Mutational analysis of a minibinder against a bacterial hemoglobin

The starting design was an 80-residue minibinder, modeled with two helices lying against a helix and an adjoining strand of its target, hemoglobin from Betaproteobacteria.

Target sequence: MSSNAIFFGWNRSLPGRERLSAEHFQEFVQYLAALQLRGSIDGFEPVFLEPHGGDLNGFILIRGEQAKLDALQASDDWVTHMTRAMLHLDGSGVARALTGDLVHGRMALWTGLIPSS

Starting binder sequence: GKLNLDNADLSAEQQLVLQLAIAAVVAHEAAGGPINEEVIEEIVDQVMDFYDYLKEEFGDDDFEYLTRDEIREIVEDFLN

Predicted complex (target, then binder):
């Protein structure tokens, strides 16, 4: 199964750790920018959600080639950033994601697995 | 302020600088300081310094570079 993105999402800063989150966000964006220029990722987009009462309030979608994204997630620098995020973010987590033409391929698989009556 | 994340007309380099600018503004706002012309220039300096570092470390002849005025415009548009 192919994927072409990493979803890194969070709810909000832990109480009293908002400044740490802002400082880490800047450093993480700098890290992602360097990865993009190095060719390790194709791009990234931070998304802040307007208040809606739910438990997801922000995320960064990171796009790239599957093999490169797998290598990134195994790297010491990535693991360090994710571990640091746990110290100041509530509800943070990472998921493999797929976009564009890969969505069509996944929906075809899903459709083919629907049981016959 | 409102942030316009529609970057359909931005080059890859402009998009990158936009993300650096957003992150710098977020860090400044978290520190509780006022947003005025002096602060905008400090944010632009910070973005320029890191952007110059990236160009020195990873840039090549095909890299489309932004001027200081273009970076200021991005920062000001985000803060508006």

On binder helix 1, Leu16, Gln19, Leu20, Ala23, Val26 and Ala27 covered the target helix from Ala22 to Leu37 and reached target strand residues Phe44 and Pro46. On helix 2, Gln46 hydrogen-bonded to target Gln26, while Phe50, Leu54 and Phe58, with loop residue Phe63, lay over target Gln30, Ala34 and Leu37.

All structures and effects on binding were computed, and none was tested experimentally. Each variant was made from, and compared with, the best design so far, termed the template.

L5E+L16Y was predicted to impair recognition of the target. Binder Leu16 had nestled among target Ala33, Leu37 and Phe44, whereas loop residue Leu5 had no consistent contact. The variant could not be placed reliably. Tyrosine may have crowded the site, although the two mutations were not separated.

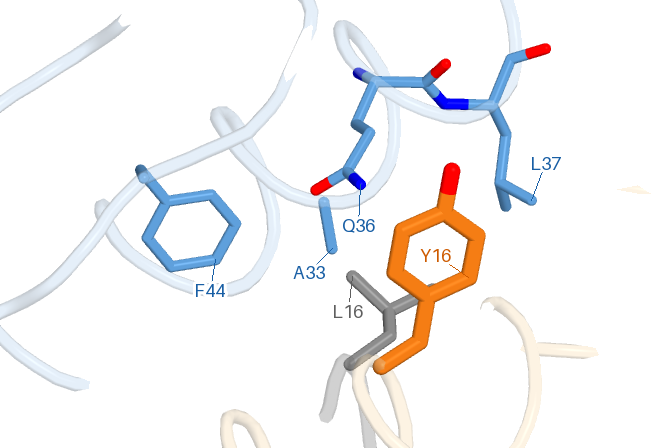
L16Y is shown with the old side chain in gray, the new in orange, and target Ala33, Gln36, Leu37 and Phe44 in blue. These views use one predicted model apiece and draw its polar contacts as dashes; the discussion ignores those that don't recur across predictions.

The A27V variant was compared with the template, and its predicted binding was better. On helix 1, alanine had touched only target Gln26, while valine also reached target Ala22. Its added methyl groups probably filled spare room between the helices. A27V was carried forward.

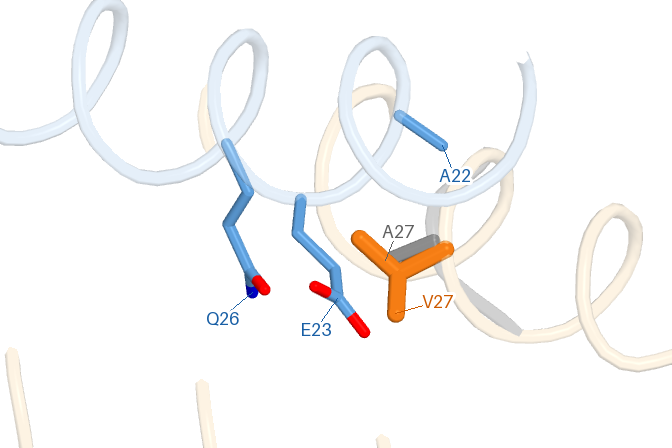
A27V is shown with target Ala22, Glu23 and Gln26.

Relative to the template, Q46Y+F50Q had a looser modeled hold on the target. It replaced helix 2 residues that had hydrogen-bonded to target Gln26 and rested on target Gln30, and no dependable binding arrangement emerged. Disrupting either interaction could have been responsible.

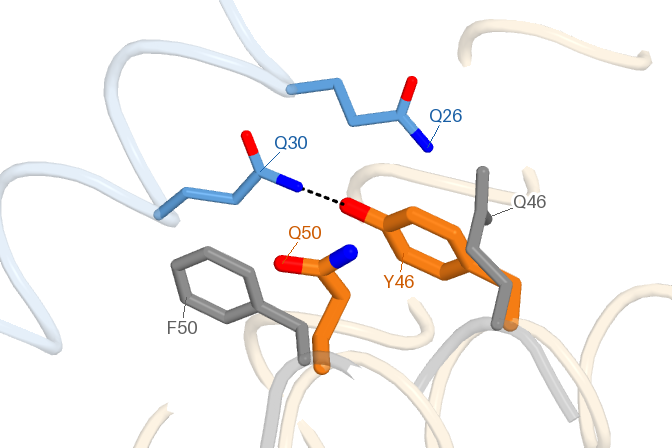
Q46Y+F50Q is shown with target Gln26 and Gln30.

The Q19W mutant looked like an improvement in the model. Tryptophan on helix 1 kept the glutamine's contacts with target Phe44 and Pro46 and added target Phe25, which binder Val26 ceased to touch. The broad indole ring plausibly suited this nonpolar patch. Q19W joined the template.

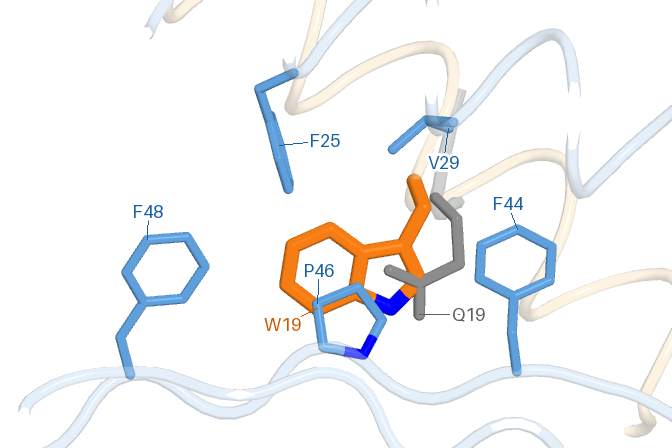
Q19W is shown with target Phe25, Val29, Phe44, Pro46 and Phe48.

Introducing L20V caused a large decline in predicted binding. Leucine had extended from the middle of helix 1 to target Gln30, and with valine the binder's placement became uncertain. The shorter, beta-branched side chain may have failed to span that gap.

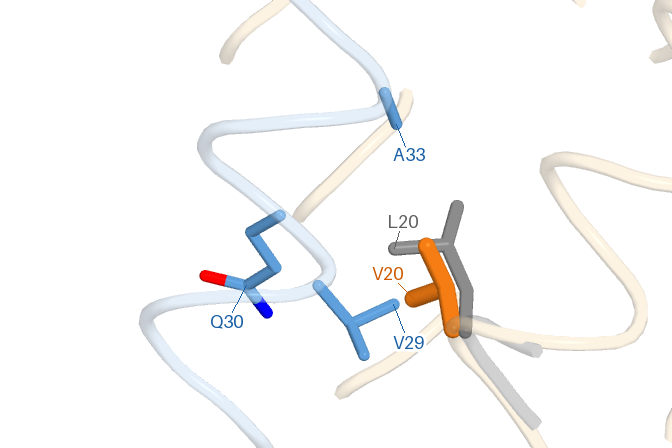
L20V is shown with target Val29, Gln30 and Ala33.

For W19F, computed binding was far looser than the template's. Phenylalanine still met target Phe44 and Pro46 but missed Phe25, and binder Val27 lost contact with target Ala22. An aromatic ring alone was apparently insufficient, and tryptophan's advantage may have come from its reach.

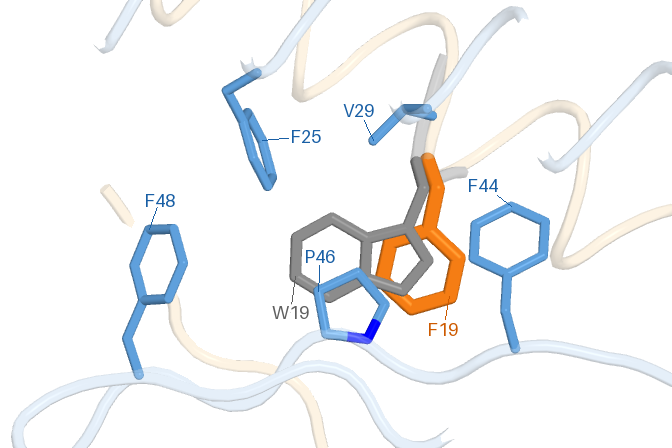
W19F is shown with target Phe25, Val29, Phe44, Pro46 and Phe48.

According to the model, N7K probably left recognition intact. The loop asparagine had only grazed target Glu45, whereas lysine lay against it and formed a salt bridge. Exposed ion pairs often yield little because water competes for both charges, which may have applied here. The template was retained.

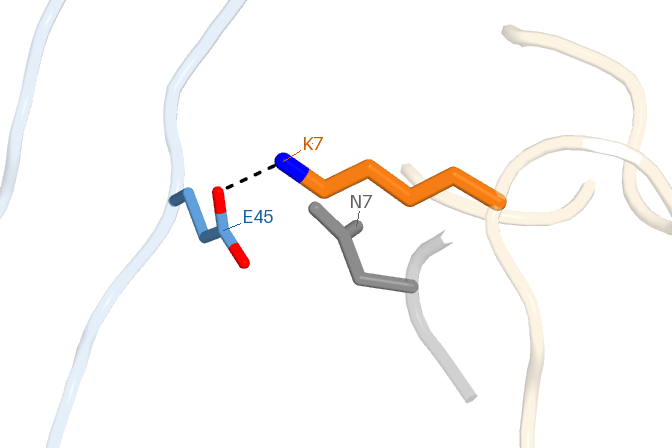
N7K is shown with target Glu45.

When Q46L was assessed against the template, its predicted binding was far worse. Binder Gln46 made only marginal contact with target Gln26 in this template, yet the leucine variant had no reliable pose. Leucine cannot hydrogen-bond to that amide, but so light a contact did not explain the size of the effect.

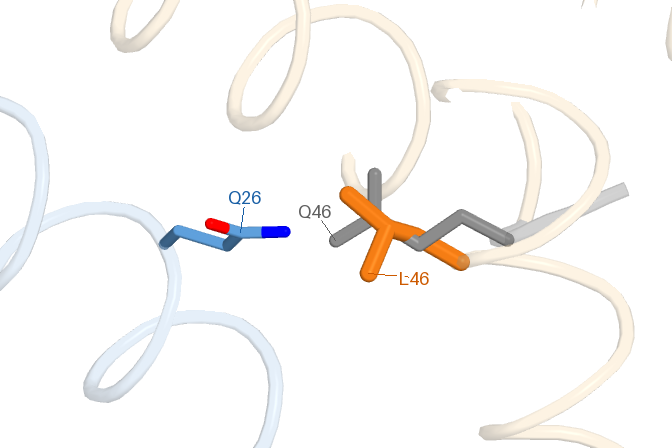
Q46L is shown with target Gln26.

The modeled hold of W19N was firmer than that of the template. Asparagine gave up target Phe25 but stayed against Phe44 and Pro46 and hydrogen-bonded to the Phe44 backbone. Binder Val26 now reached target Phe25 and Phe48, and binder Leu54 reached target Ala33. The short amide may have anchored the strand while letting neighboring residues settle closer. Asn19 was carried forward.

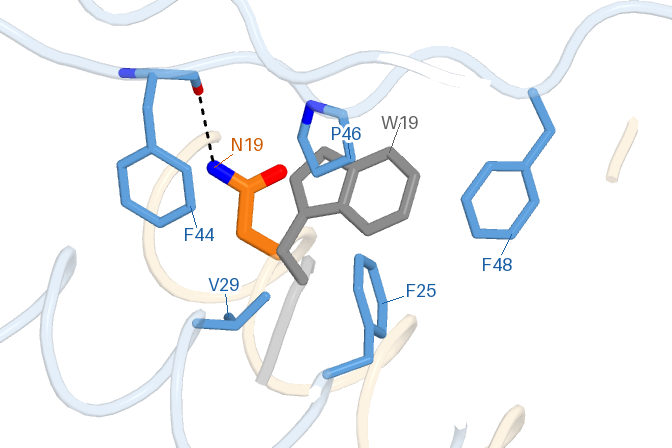
W19N is shown with target Phe25, Val29, Phe44, Pro46 and Phe48.

The F58W mutant appeared neutral in the prediction. Phenylalanine on helix 2 had contacted target Ala34, Leu37 and Arg38, and tryptophan kept the latter two. The larger ring found no new partner and was not adopted.

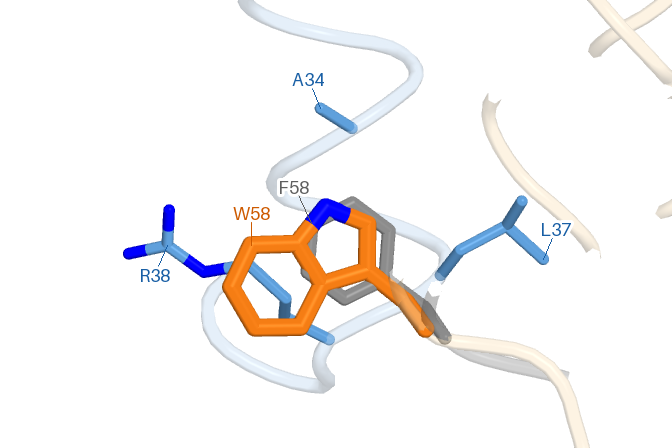
F58W is shown with target Ala34, Leu37 and Arg38.

With A23L, the computed outcome was a steep decline. Binder Ala23 had sat at the center of the interface against target Phe25, Gln26 and Val29, and the variant could not be positioned with confidence. Leucine was probably too bulky for such closely apposed helices.

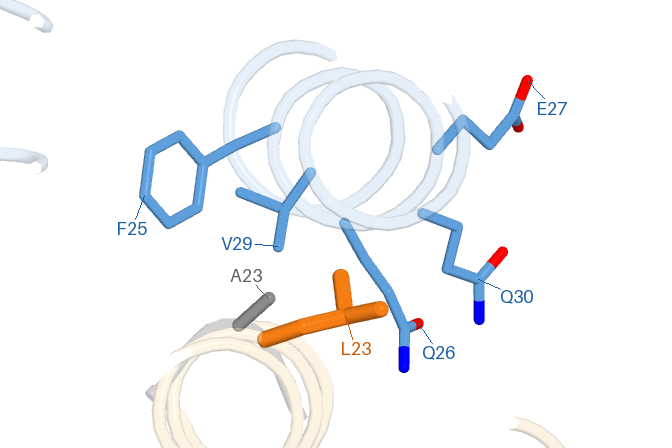
A23L is superimposed on the template's pose, with target Phe25, Gln26, Glu27, Val29 and Gln30.

Q46D was expected to bind about as well as the template. Aspartate preserved the hydrogen bond to target Gln26, although binder Leu54 lost target Ala33. Alongside the leucine result, this suggested that position 46 needed a polar partner for Gln26, whether neutral or acidic. Glutamine was kept.

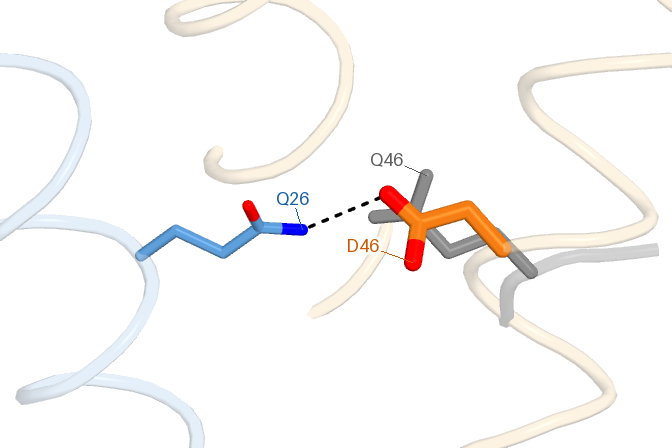
Q46D is shown with target Gln26.

The model indicated that L5N probably left recognition unchanged. Leucine had brushed target Glu45, and asparagine made no lasting contact, consistent with a loop position that contributed little. The mutation was not carried forward.

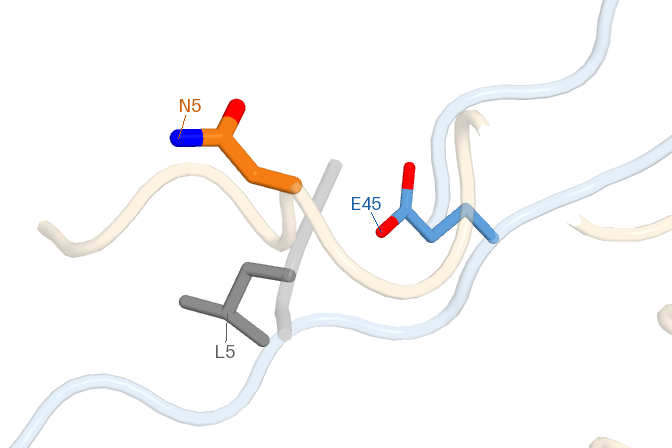
L5N is shown with target Glu45.

A23E was evaluated next, and its predicted binding was worse than the template's. Glutamate retained alanine's contacts with target Phe25, Gln26 and Val29 and hydrogen-bonded to Gln26 and Gln30, while binder Ile22 gained target Phe25. However, binder Gln46 lost its bond to target Gln26. The cost of confining a larger, charged side chain may have outweighed the added contacts.

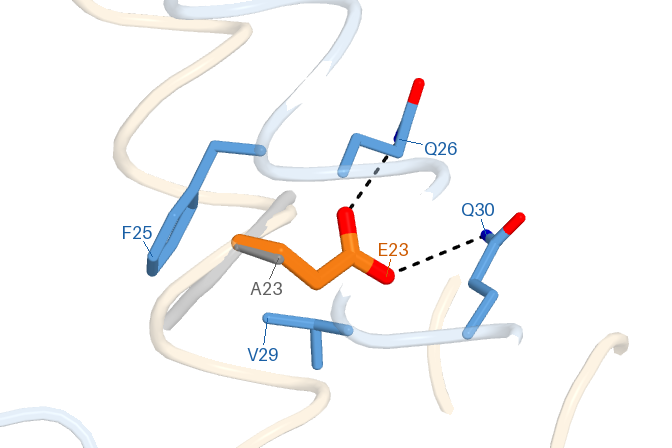
A23E is shown with target Phe25, Gln26, Val29 and Gln30.

Against the template, the modeled hold of F50A+F58Y was neither firmer nor looser. Alanine scarcely reached target Gln30, and tyrosine kept target Ala34 and Arg38 but lost Leu37. Binder Leu54 also parted from target Ala33 and Leu37. The ring at position 50 thus seemed dispensable, at least in this pairing. The template stayed as it was.

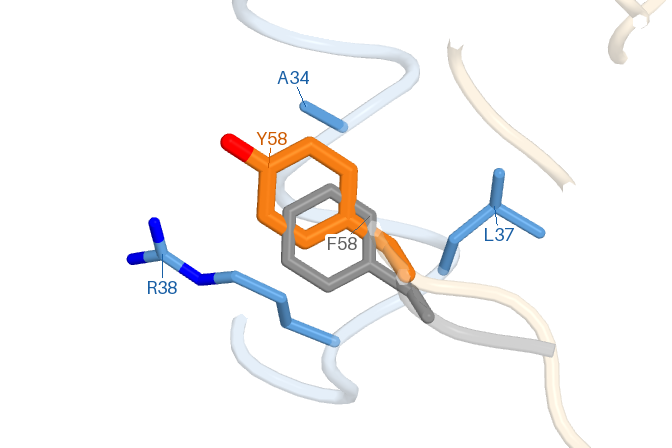
F58Y is shown with target Ala34, Leu37 and Arg38.

The A31N+F58H mutant looked like a step forward in the model. On helix 1, asparagine hydrogen-bonded to target Arg19, which alanine had hardly reached. Histidine kept only target Leu37, and neighboring binder Glu57 formed a salt bridge with target Arg38. Binder Leu16 and Leu54 lost target Leu37. New polar contacts at both ends of the target helix may explain the gain, but neither mutation was tried alone. Both entered the template.

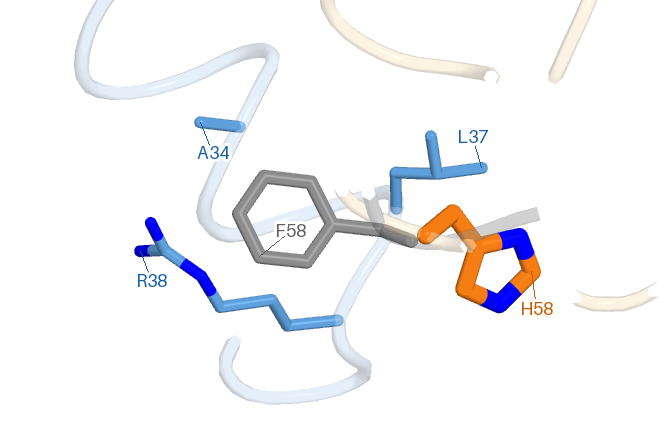
F58H is shown with target Ala34, Leu37 and Arg38.

Introducing L16V+H58E lowered predicted binding. Valine only skimmed target Ala33 and Gln36, where leucine had packed, and binder Ala12 lost a backbone hydrogen bond to Gln36. Glutamate exchanged target Leu37 for contact and a salt bridge with Arg38, and binder Val27 regained target Ala22. Poorer packing at position 16 was a plausible cause, although H58E could not be excluded.

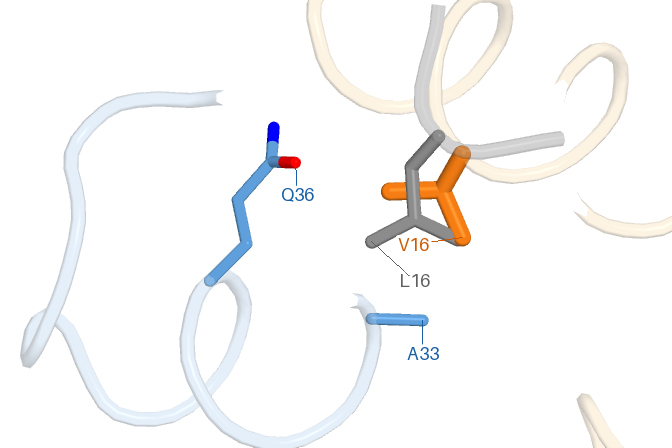
L16V is shown with target Ala33 and Gln36.

The best design overall carried Q19N+A27V+A31N+F58H relative to the start. It was predicted to bind far better than the starting design, and its interface was modeled with confidence.

Final binder sequence: GKLNLDNADLSAEQQLVLNLAIAAVVVHEANGGPINEEVIEEIVDQVMDFYDYLKEEHGDDDFEYLTRDEIREIVEDFLN

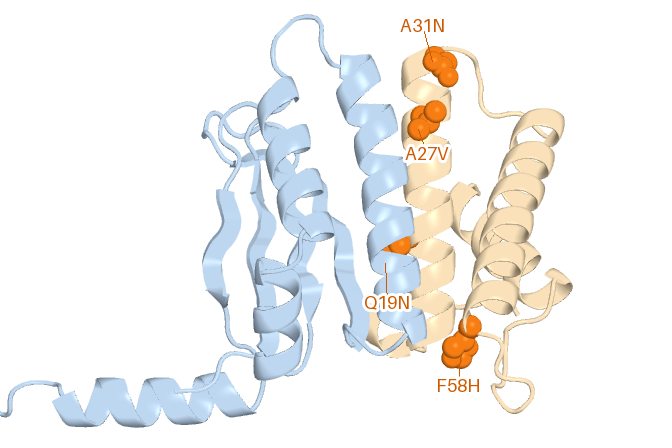
The final complex is shown with the target in pale blue, the binder in pale orange, and side chains that differ from the start as orange spheres.

The predictions favored a binder whose first helix carried the interface with closely fitted side chains: leucine at 20 and probably 16, a small alanine at 23, and valines at 26 and 27 over target Ala22, Phe25 and Gln26. At position 19, an asparagine bonding to the target Phe44 backbone was preferred to either aromatic residue tried. On helix 2, position 46 called for a hydrogen-bonding partner for target Gln26, either glutamine or aspartate. Binder Asn31 and His58 were favored as a pair, accompanied by polar contacts to target Arg19 and Arg38. The predictions argued against bulk or charge at 23, a shorter side chain at 20, phenylalanine at 19 and leucine at 46, and showed no benefit from N7K or L5N in the peripheral loop.